Editing a minibinder against phage tail tube protein GTA-gp10

The target is the phage tail tube protein GTA-gp10 from Roseobacteraceae.

Target sequence: MSARRGAIPFEVDGTTFQMRFSVNAMLAYEDKFGENFVGALREMEDKDVPDFKRLRGLFWAGVGPDQISVEEAGELISDVGFSGAVALITQAAQAAFPEAVADKADDQGNAAAGGKPREKAKAST

Starting binder: SRAEELLREMMRAAEAIIREAGEGSPPSIYFRRKLERIRESNPSPLEGILSLEGAFARALRLFPGLSESLRDEARSLSRRADEQLDRES

A model of the two together, with the target as the first chain:
């Protein structure tokens, strides 16, 4: 296992995976789903029960869009458990954005200011 | 409901893979373990659908010897799973 900065390792059935939110992971998420990555992460953390599609998409991007399909990410989530999947994403987010997460205030909203590249994928489908 | 019905169909397709592949084969071992986990955890229908959609995607990649009939069914169920997840999002 190579210790890339910000990578959180986990195992499923003897296979080691890594969860990491690189710039490429964030771009892959936004390109695939048309939704701002940082906003999706905040919405997942703000809700008591996360949206399954958002959880699966974030997990997929973090494991590696070239390593698994979106559907296979759903299997991995089932294998580590929903709580485990949220924990992995949260740890990877903390490793990728330590200042923002350490403040943990949801009050910064405005994070909205930060960052989003506005994609029009929300055009409904 | 639709989700419960779809989950049952997906579990039946997994059982068909187990039977066709034969006891002791890698596909049979893989899907027996998946079905046991689903039965033990008693997930919501959507959680079960998520799990089996992923299992079918992995099986289509890992087990090229599955019959075309089972592969077609797994693909069809996976499309229906995506539609079901879209309805609930």
């Amino acid at each position: 296992m190579s210790a890339r900065r910000g990578a959180i390792p986990f195992e499923v059935d003897g296979t080691t995976f890594q969860m990491r939110f690189s710039v490429n992971a964030m771009l892959a998420y936004e390109d695939k789903f048309g939704e701002n990555f940082v906003g999706a992460l905040r919405e997942m953390e703000d809700k008591d029960v996360p949206d399954f599609k958002r959880l699966r998409g974030l997990f997929w991007a973090g494991v590696g869009p070239d390593q698994i399909s979106v559907e296979e990410a759903g299997e991995l989530i089932s294998d580590v458990g929903f709580s485990g999947a949220v924990a992995l994403i949260t740890q990877a987010a903390q490793a990728a954005f330590p200042e923002a997460v350490a403040d943990k205030a949801d009050d910064q909203g405005n994070a909205a200011a930060g960052g989003k590249p506005r994609e029009k994928a929300k055009a409904s489908t | 409901s639709r989700a419960e019905e779809l989950l049952r169909e997906m579990m039946r397709a997994a059982e068909a893979i187990i039977r066709e592949a034969g006891e002791g084969s890698p596909p049979s071992i893989y899907f027996r373990r998946k079905l046991e986990r689903i039965r033990e955890s008693n997930p919501s229908p959507l959680e079960g659908i998520l799990s089996l959609e992923g299992a079918f995607a992995r099986a289509l990649r890992l087990f090229p010897g599955l019959s075309e009939s089972l592969r077609d069914e797994a693909r069809s169920l996976s499309r229906r799973a995506d539609e079901q997840l879209d309805r609930e999002s």

All structures and binding outcomes here are computational predictions, not measurements.

The first mutant is S to V at position 51, in binder helix 3, where serine hydrogen-bonds to target S78. It scores below the starting design, with no reliable pose. Valine has no hydroxyl, so losing that bond is a likely cause.

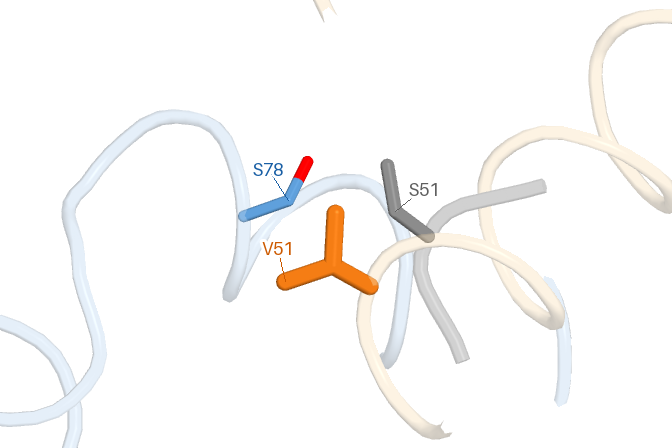
S to V at position 51 beside target S78, with the old side chain gray, the new one orange and target residues blue. Only one of the repeated predictions is pictured each time, with dashes for its possible hydrogen bonds; a bond that most other predictions lack is treated as absent in the text.

Next come S to G at position 44, a loop site without steady target contact, and L to I at position 50, where helix 3 rests against target R56, G74 and F82. The predicted gain is large, and this becomes the working design. G44 still makes no steady contact, while I50 meets target F52 and G74. Isoleucine may fit this nonpolar patch better, though glycine could also help the loop turn.

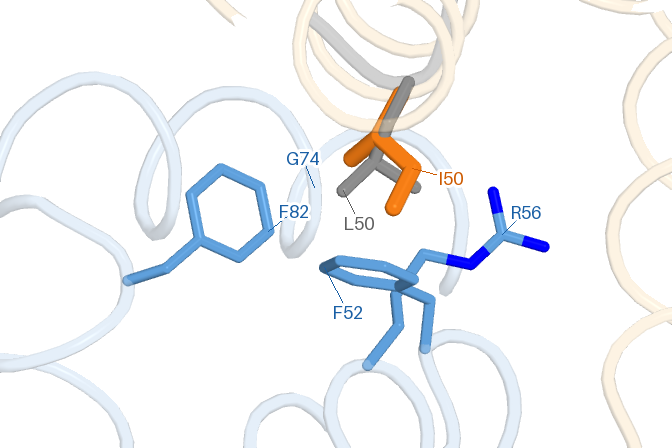
L to I at position 50, with target F52, R56, G74 and F82.

Two helix 3 edits follow: E to Q at position 53 and R to K at position 58. E53 pairs with target R56 but presses against the like-charged target E71, and R58 pairs with target E75. The combination is expected to enhance affinity and is carried forward. Q53 hydrogen-bonds to R56 and still touches E71, presumably without the repulsion, while K58 keeps the salt bridge and adds packing against E75. Either could be responsible.

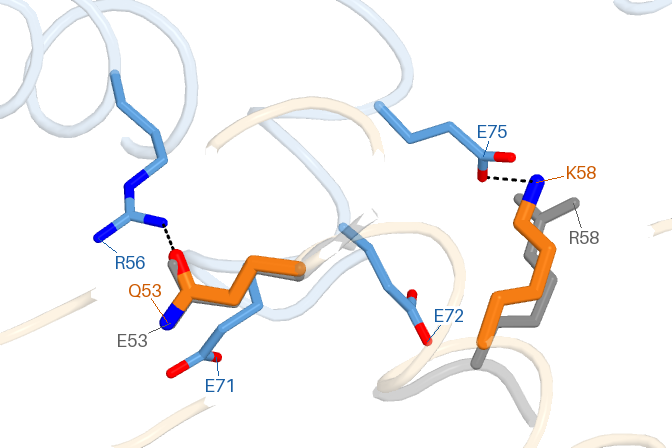
E to Q at position 53 and R to K at position 58, with target R56, E71, E72 and E75.

In helix 2, the edits are K to Y at position 34 and R to Y at position 37. K34 forms salt bridges with target E75 and D79, and R37 with target D13 and D79. This mutant scores far below the working design and has no dependable pose, probably because tyrosines cannot supply the positive charge this acidic surface favors.

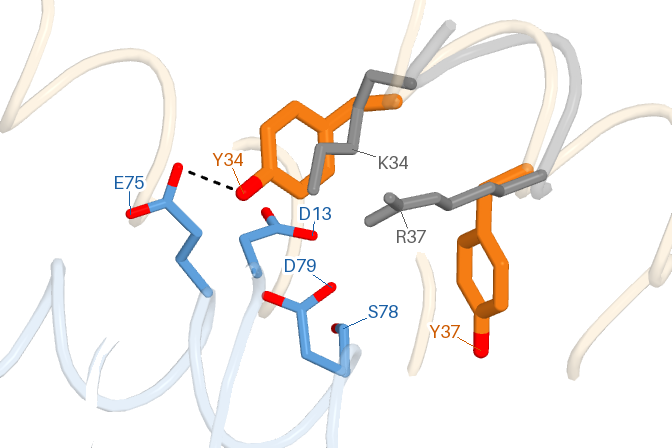
K to Y at position 34 and R to Y at position 37, with target D13, E75, S78 and D79.

Another mutant pairs I to E at position 50 with D to L at position 86. In the working design, I50 touches target F52, G74 and F82, and D86, in helix 4, pairs with target K53. A large loss is predicted, and the binder's placement becomes uncertain. Putting a charge against phenylalanines and removing a salt bridge could both be costly.

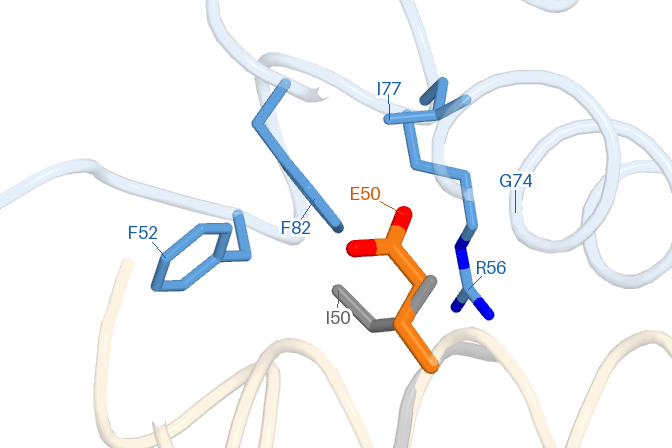
I to E at position 50, overlaid on the earlier pose, with target F52, R56, G74 and F82.

In helix 4, L to R at position 85 comes with D to Y at position 86. Both original residues contact target K53, through packing and a salt bridge respectively. The pair is computed to be strongly unfavorable, with no convincing pose. Placing a positive charge near that lysine while removing its acidic partner plausibly explains it.

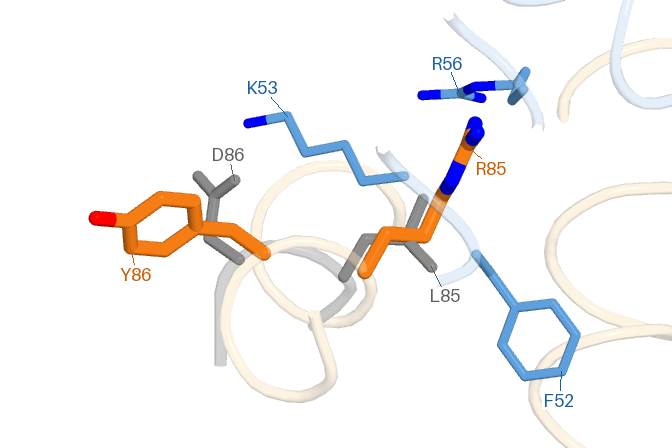
L to R at position 85 and D to Y at position 86, overlaid on the earlier pose, with target F52, K53 and R56.

Then come E to I at position 47 and Q to V at position 53, both in helix 3. E47 lies against target F52 and F82, while Q53 hydrogen-bonds to target R56 and touches target E71. Predicted affinity falls sharply. I47 contacts F52 and target S78, and V53 keeps only E71. Binder D82 gains a salt bridge to target K53, but I50 loses F82. The missing hydrogen bond and disturbed packing may both matter.

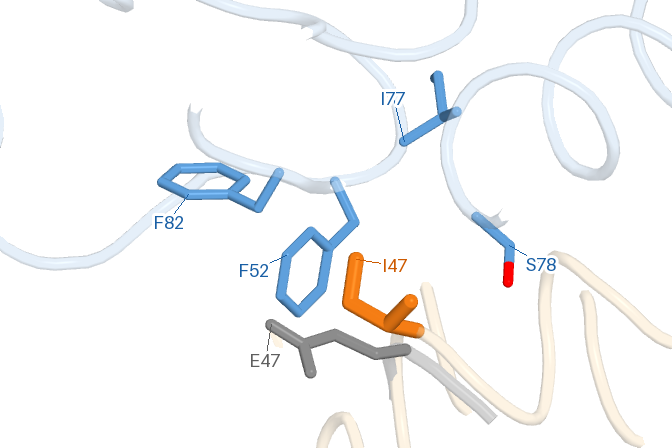
E to I at position 47, with target F52, I77, S78 and F82.

The next mutant combines L to I at position 46 with E to D at position 47. These helix 3 neighbors both touch target F52, and E47 also reaches target F82. It is expected to reduce affinity greatly. I46 has no steady contact and D47 retains only F82, suggesting that even conservative swaps can leave F52 out of reach.

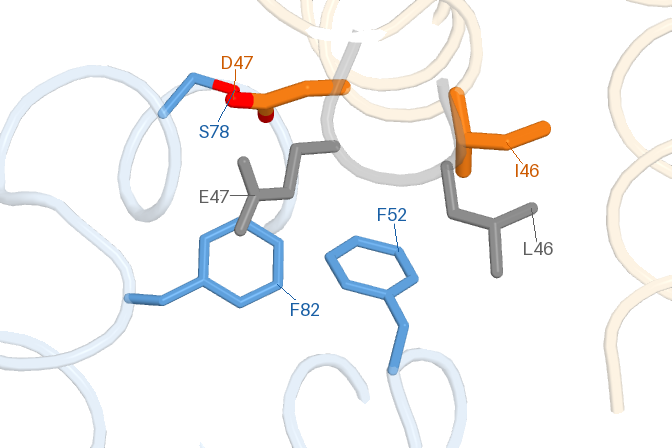
L to I at position 46 and E to D at position 47, with target F52, S78 and F82.

L to F at position 85 replaces the leucine lying against target K53. The result is a predicted loss. F85 touches both K53 and target F52, but binder L46 and E47 lose F52, and binder K34 loses its salt bridge to target D79. The larger ring seems to gain its contact at the expense of others.

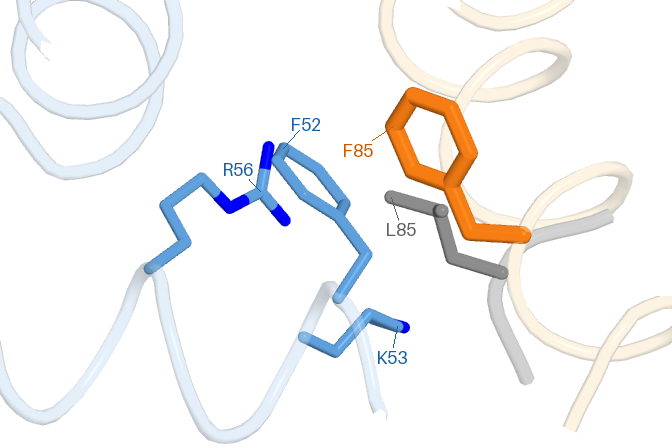
L to F at position 85, with target F52, K53 and R56.

Back in helix 3, E to Q at position 47 accompanies K to R at position 58. E47 contacts target F52 and F82, and K58 pairs with target E75. The mutant scores well below the working design. Q47 keeps only F82, and R58 merely grazes target E72 and E75, so weaker contacts at both sites may contribute.

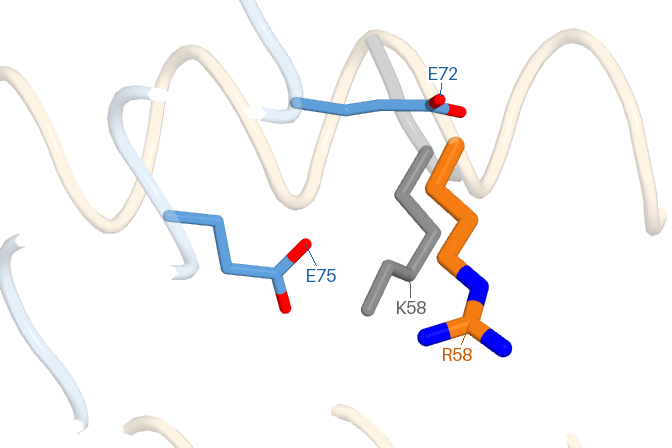
K to R at position 58, with target E72 and E75.

S to T at position 89 alters the binder's C-terminal residue, which brushes target D51 and K53. Predicted affinity is essentially unchanged, and the edit is not kept. T89 settles against D51, but that added contact apparently counts for little.

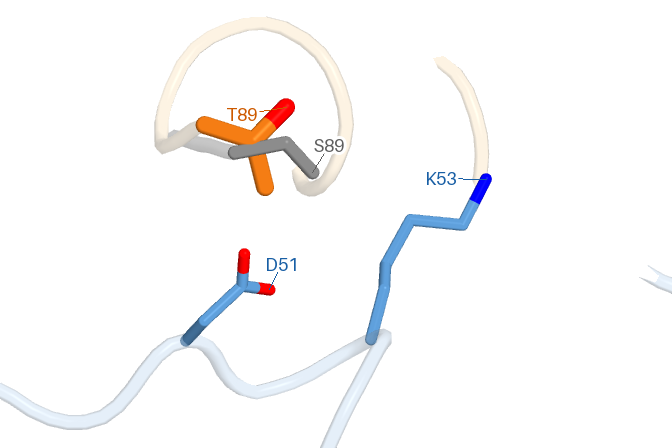
S to T at position 89, with target D51 and K53.

A to L at position 57 is paired with K to M at position 58. In helix 3, A57 only just reaches target S69, E71 and E72, while K58 forms its salt bridge with target E75. A steep predicted loss follows, without a reliable pose. Methionine removes the charge pairing, and leucine may be too bulky or greasy for these polar neighbors.

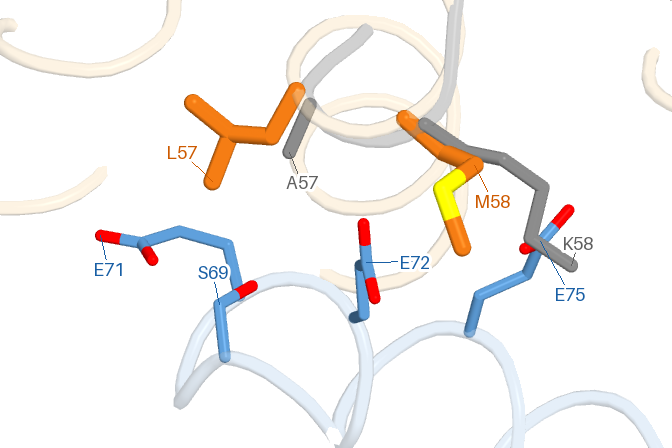
A to L at position 57 and K to M at position 58, overlaid on the earlier pose, with target S69, E71, E72 and E75.

Next are R to P at position 61, where helix 3 makes a salt bridge to target E72, and S to I at position 78, where helix 4 lightly touches target E71. Together they are computed to be highly unfavorable, leaving the pose unresolved. Proline removes the charge and may distort the helix, though isoleucine could contribute too.

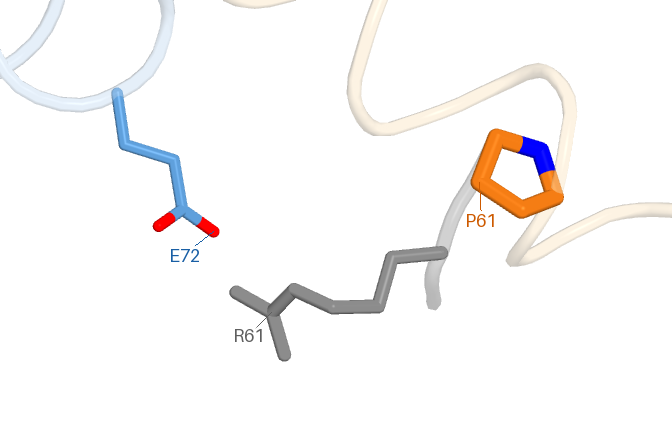
R to P at position 61, with target E72.

K to R at position 58 now comes with D to E at position 86. The existing residues pair with target E75 and K53, respectively. This mutant is expected to reduce affinity. Both salt bridges survive and E86 adds packing against K53, while R58 lacks lysine's packing against E75. That may matter, but the contacts offer no clear explanation.

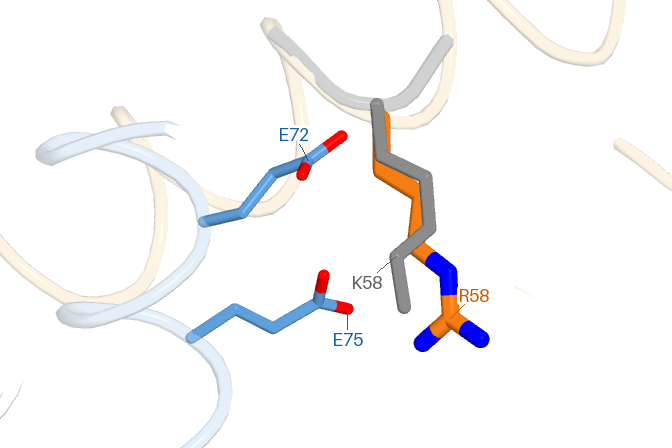
K to R at position 58, with target E72 and E75.

R to D at position 61 changes the partner of target E72 on its own. The predicted loss is large, and no trustworthy pose emerges. An attraction has probably become a repulsion, and the proline mutant likewise lacked positive charge here.

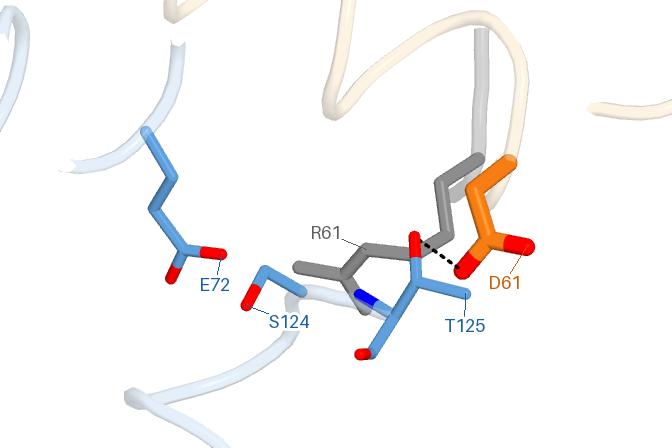
R to D at position 61, with target E72, S124 and T125.

I to F at position 50 changes the residue nestled against target F52, G74 and F82. It scores far below the working design, with no settled pose. Since phenylalanine is also hydrophobic, this site likely demands the right size and shape as well.

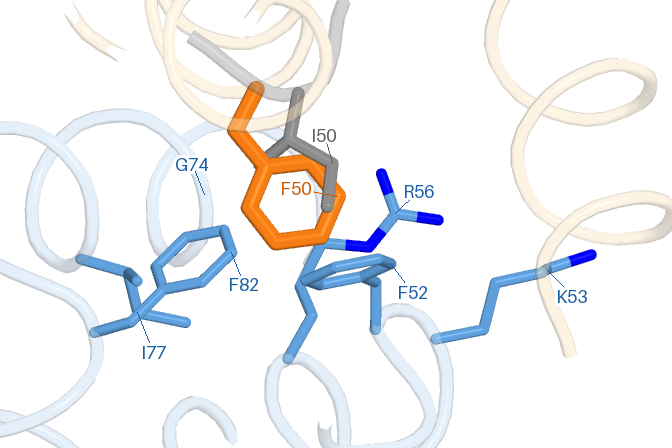
I to F at position 50, with target F52, K53, R56, G74 and F82.

Another mutant has A to V at position 57 and L to K at position 85. A57 skims target S69, E71 and E72, and L85 rests on target K53. Predicted affinity drops steeply, and the pose is uncertain. Crowding at 57 or positive charge near K53 would each fit the earlier mutants, but neither is isolated.

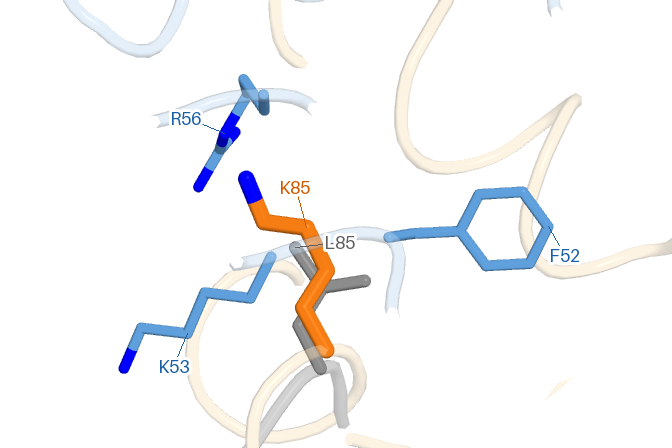
L to K at position 85, overlaid on the earlier pose, with target F52, K53 and R56.

A to Y at position 55 changes a helix 3 residue that scarcely reaches target E75. It is expected to enhance affinity greatly and becomes the working design. Y55 lies against E75 and target S78 and hydrogen-bonds to the latter. Binder S89 gains a hydrogen bond to target D51, while binder D82 loses its salt bridge to target R56. Tyrosine probably fills unused space, with a hydroxyl suited to the polar surroundings.

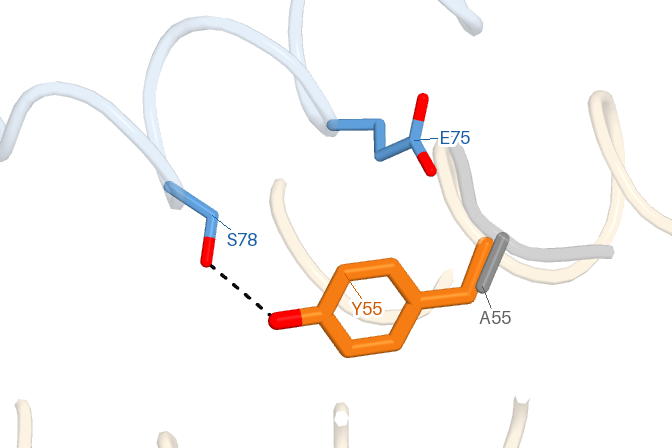
A to Y at position 55, with target E75 and S78.

That mutant is the best overall, scoring far above the start with a confidently predicted interface. It carries G44, I50, Q53, Y55 and K58.

Final binder: SRAEELLREMMRAAEAIIREAGEGSPPSIYFRRKLERIRESNPGPLEGIISLQGYFAKALRLFPGLSESLRDEARSLSRRADEQLDRES

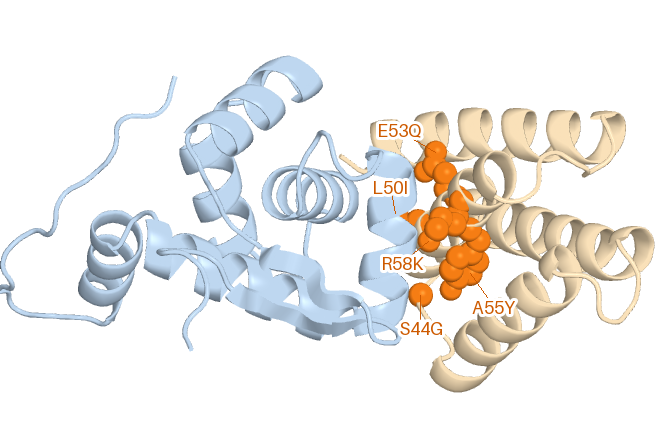
The final complex, with the target pale blue, the binder pale orange and side chains that differ from the start as orange spheres.

For this target, the predictions favor positive binder residues at 34, 37, 58 and 61, facing the acidic target residues E72, E75 and D79. Around target F52 and F82, they favor closely fitted packing from binder L46, E47 and I50. Binder S51 and Y55 provide hydrogen bonds to target S78, neutral Q53 suits the space between target R56 and E71, and binder L85 and D86 give target K53 packing and an opposite charge.

They argue against losing the hydroxyl at binder position 51, an acid at 61, and phenylalanine at 50 or 85. More tentatively, because the evidence comes from paired edits, they disfavor charge at 50, positive charge at 85, larger nonpolar residues at 57, and removing the salt bridges at 34, 37, 58 or 86.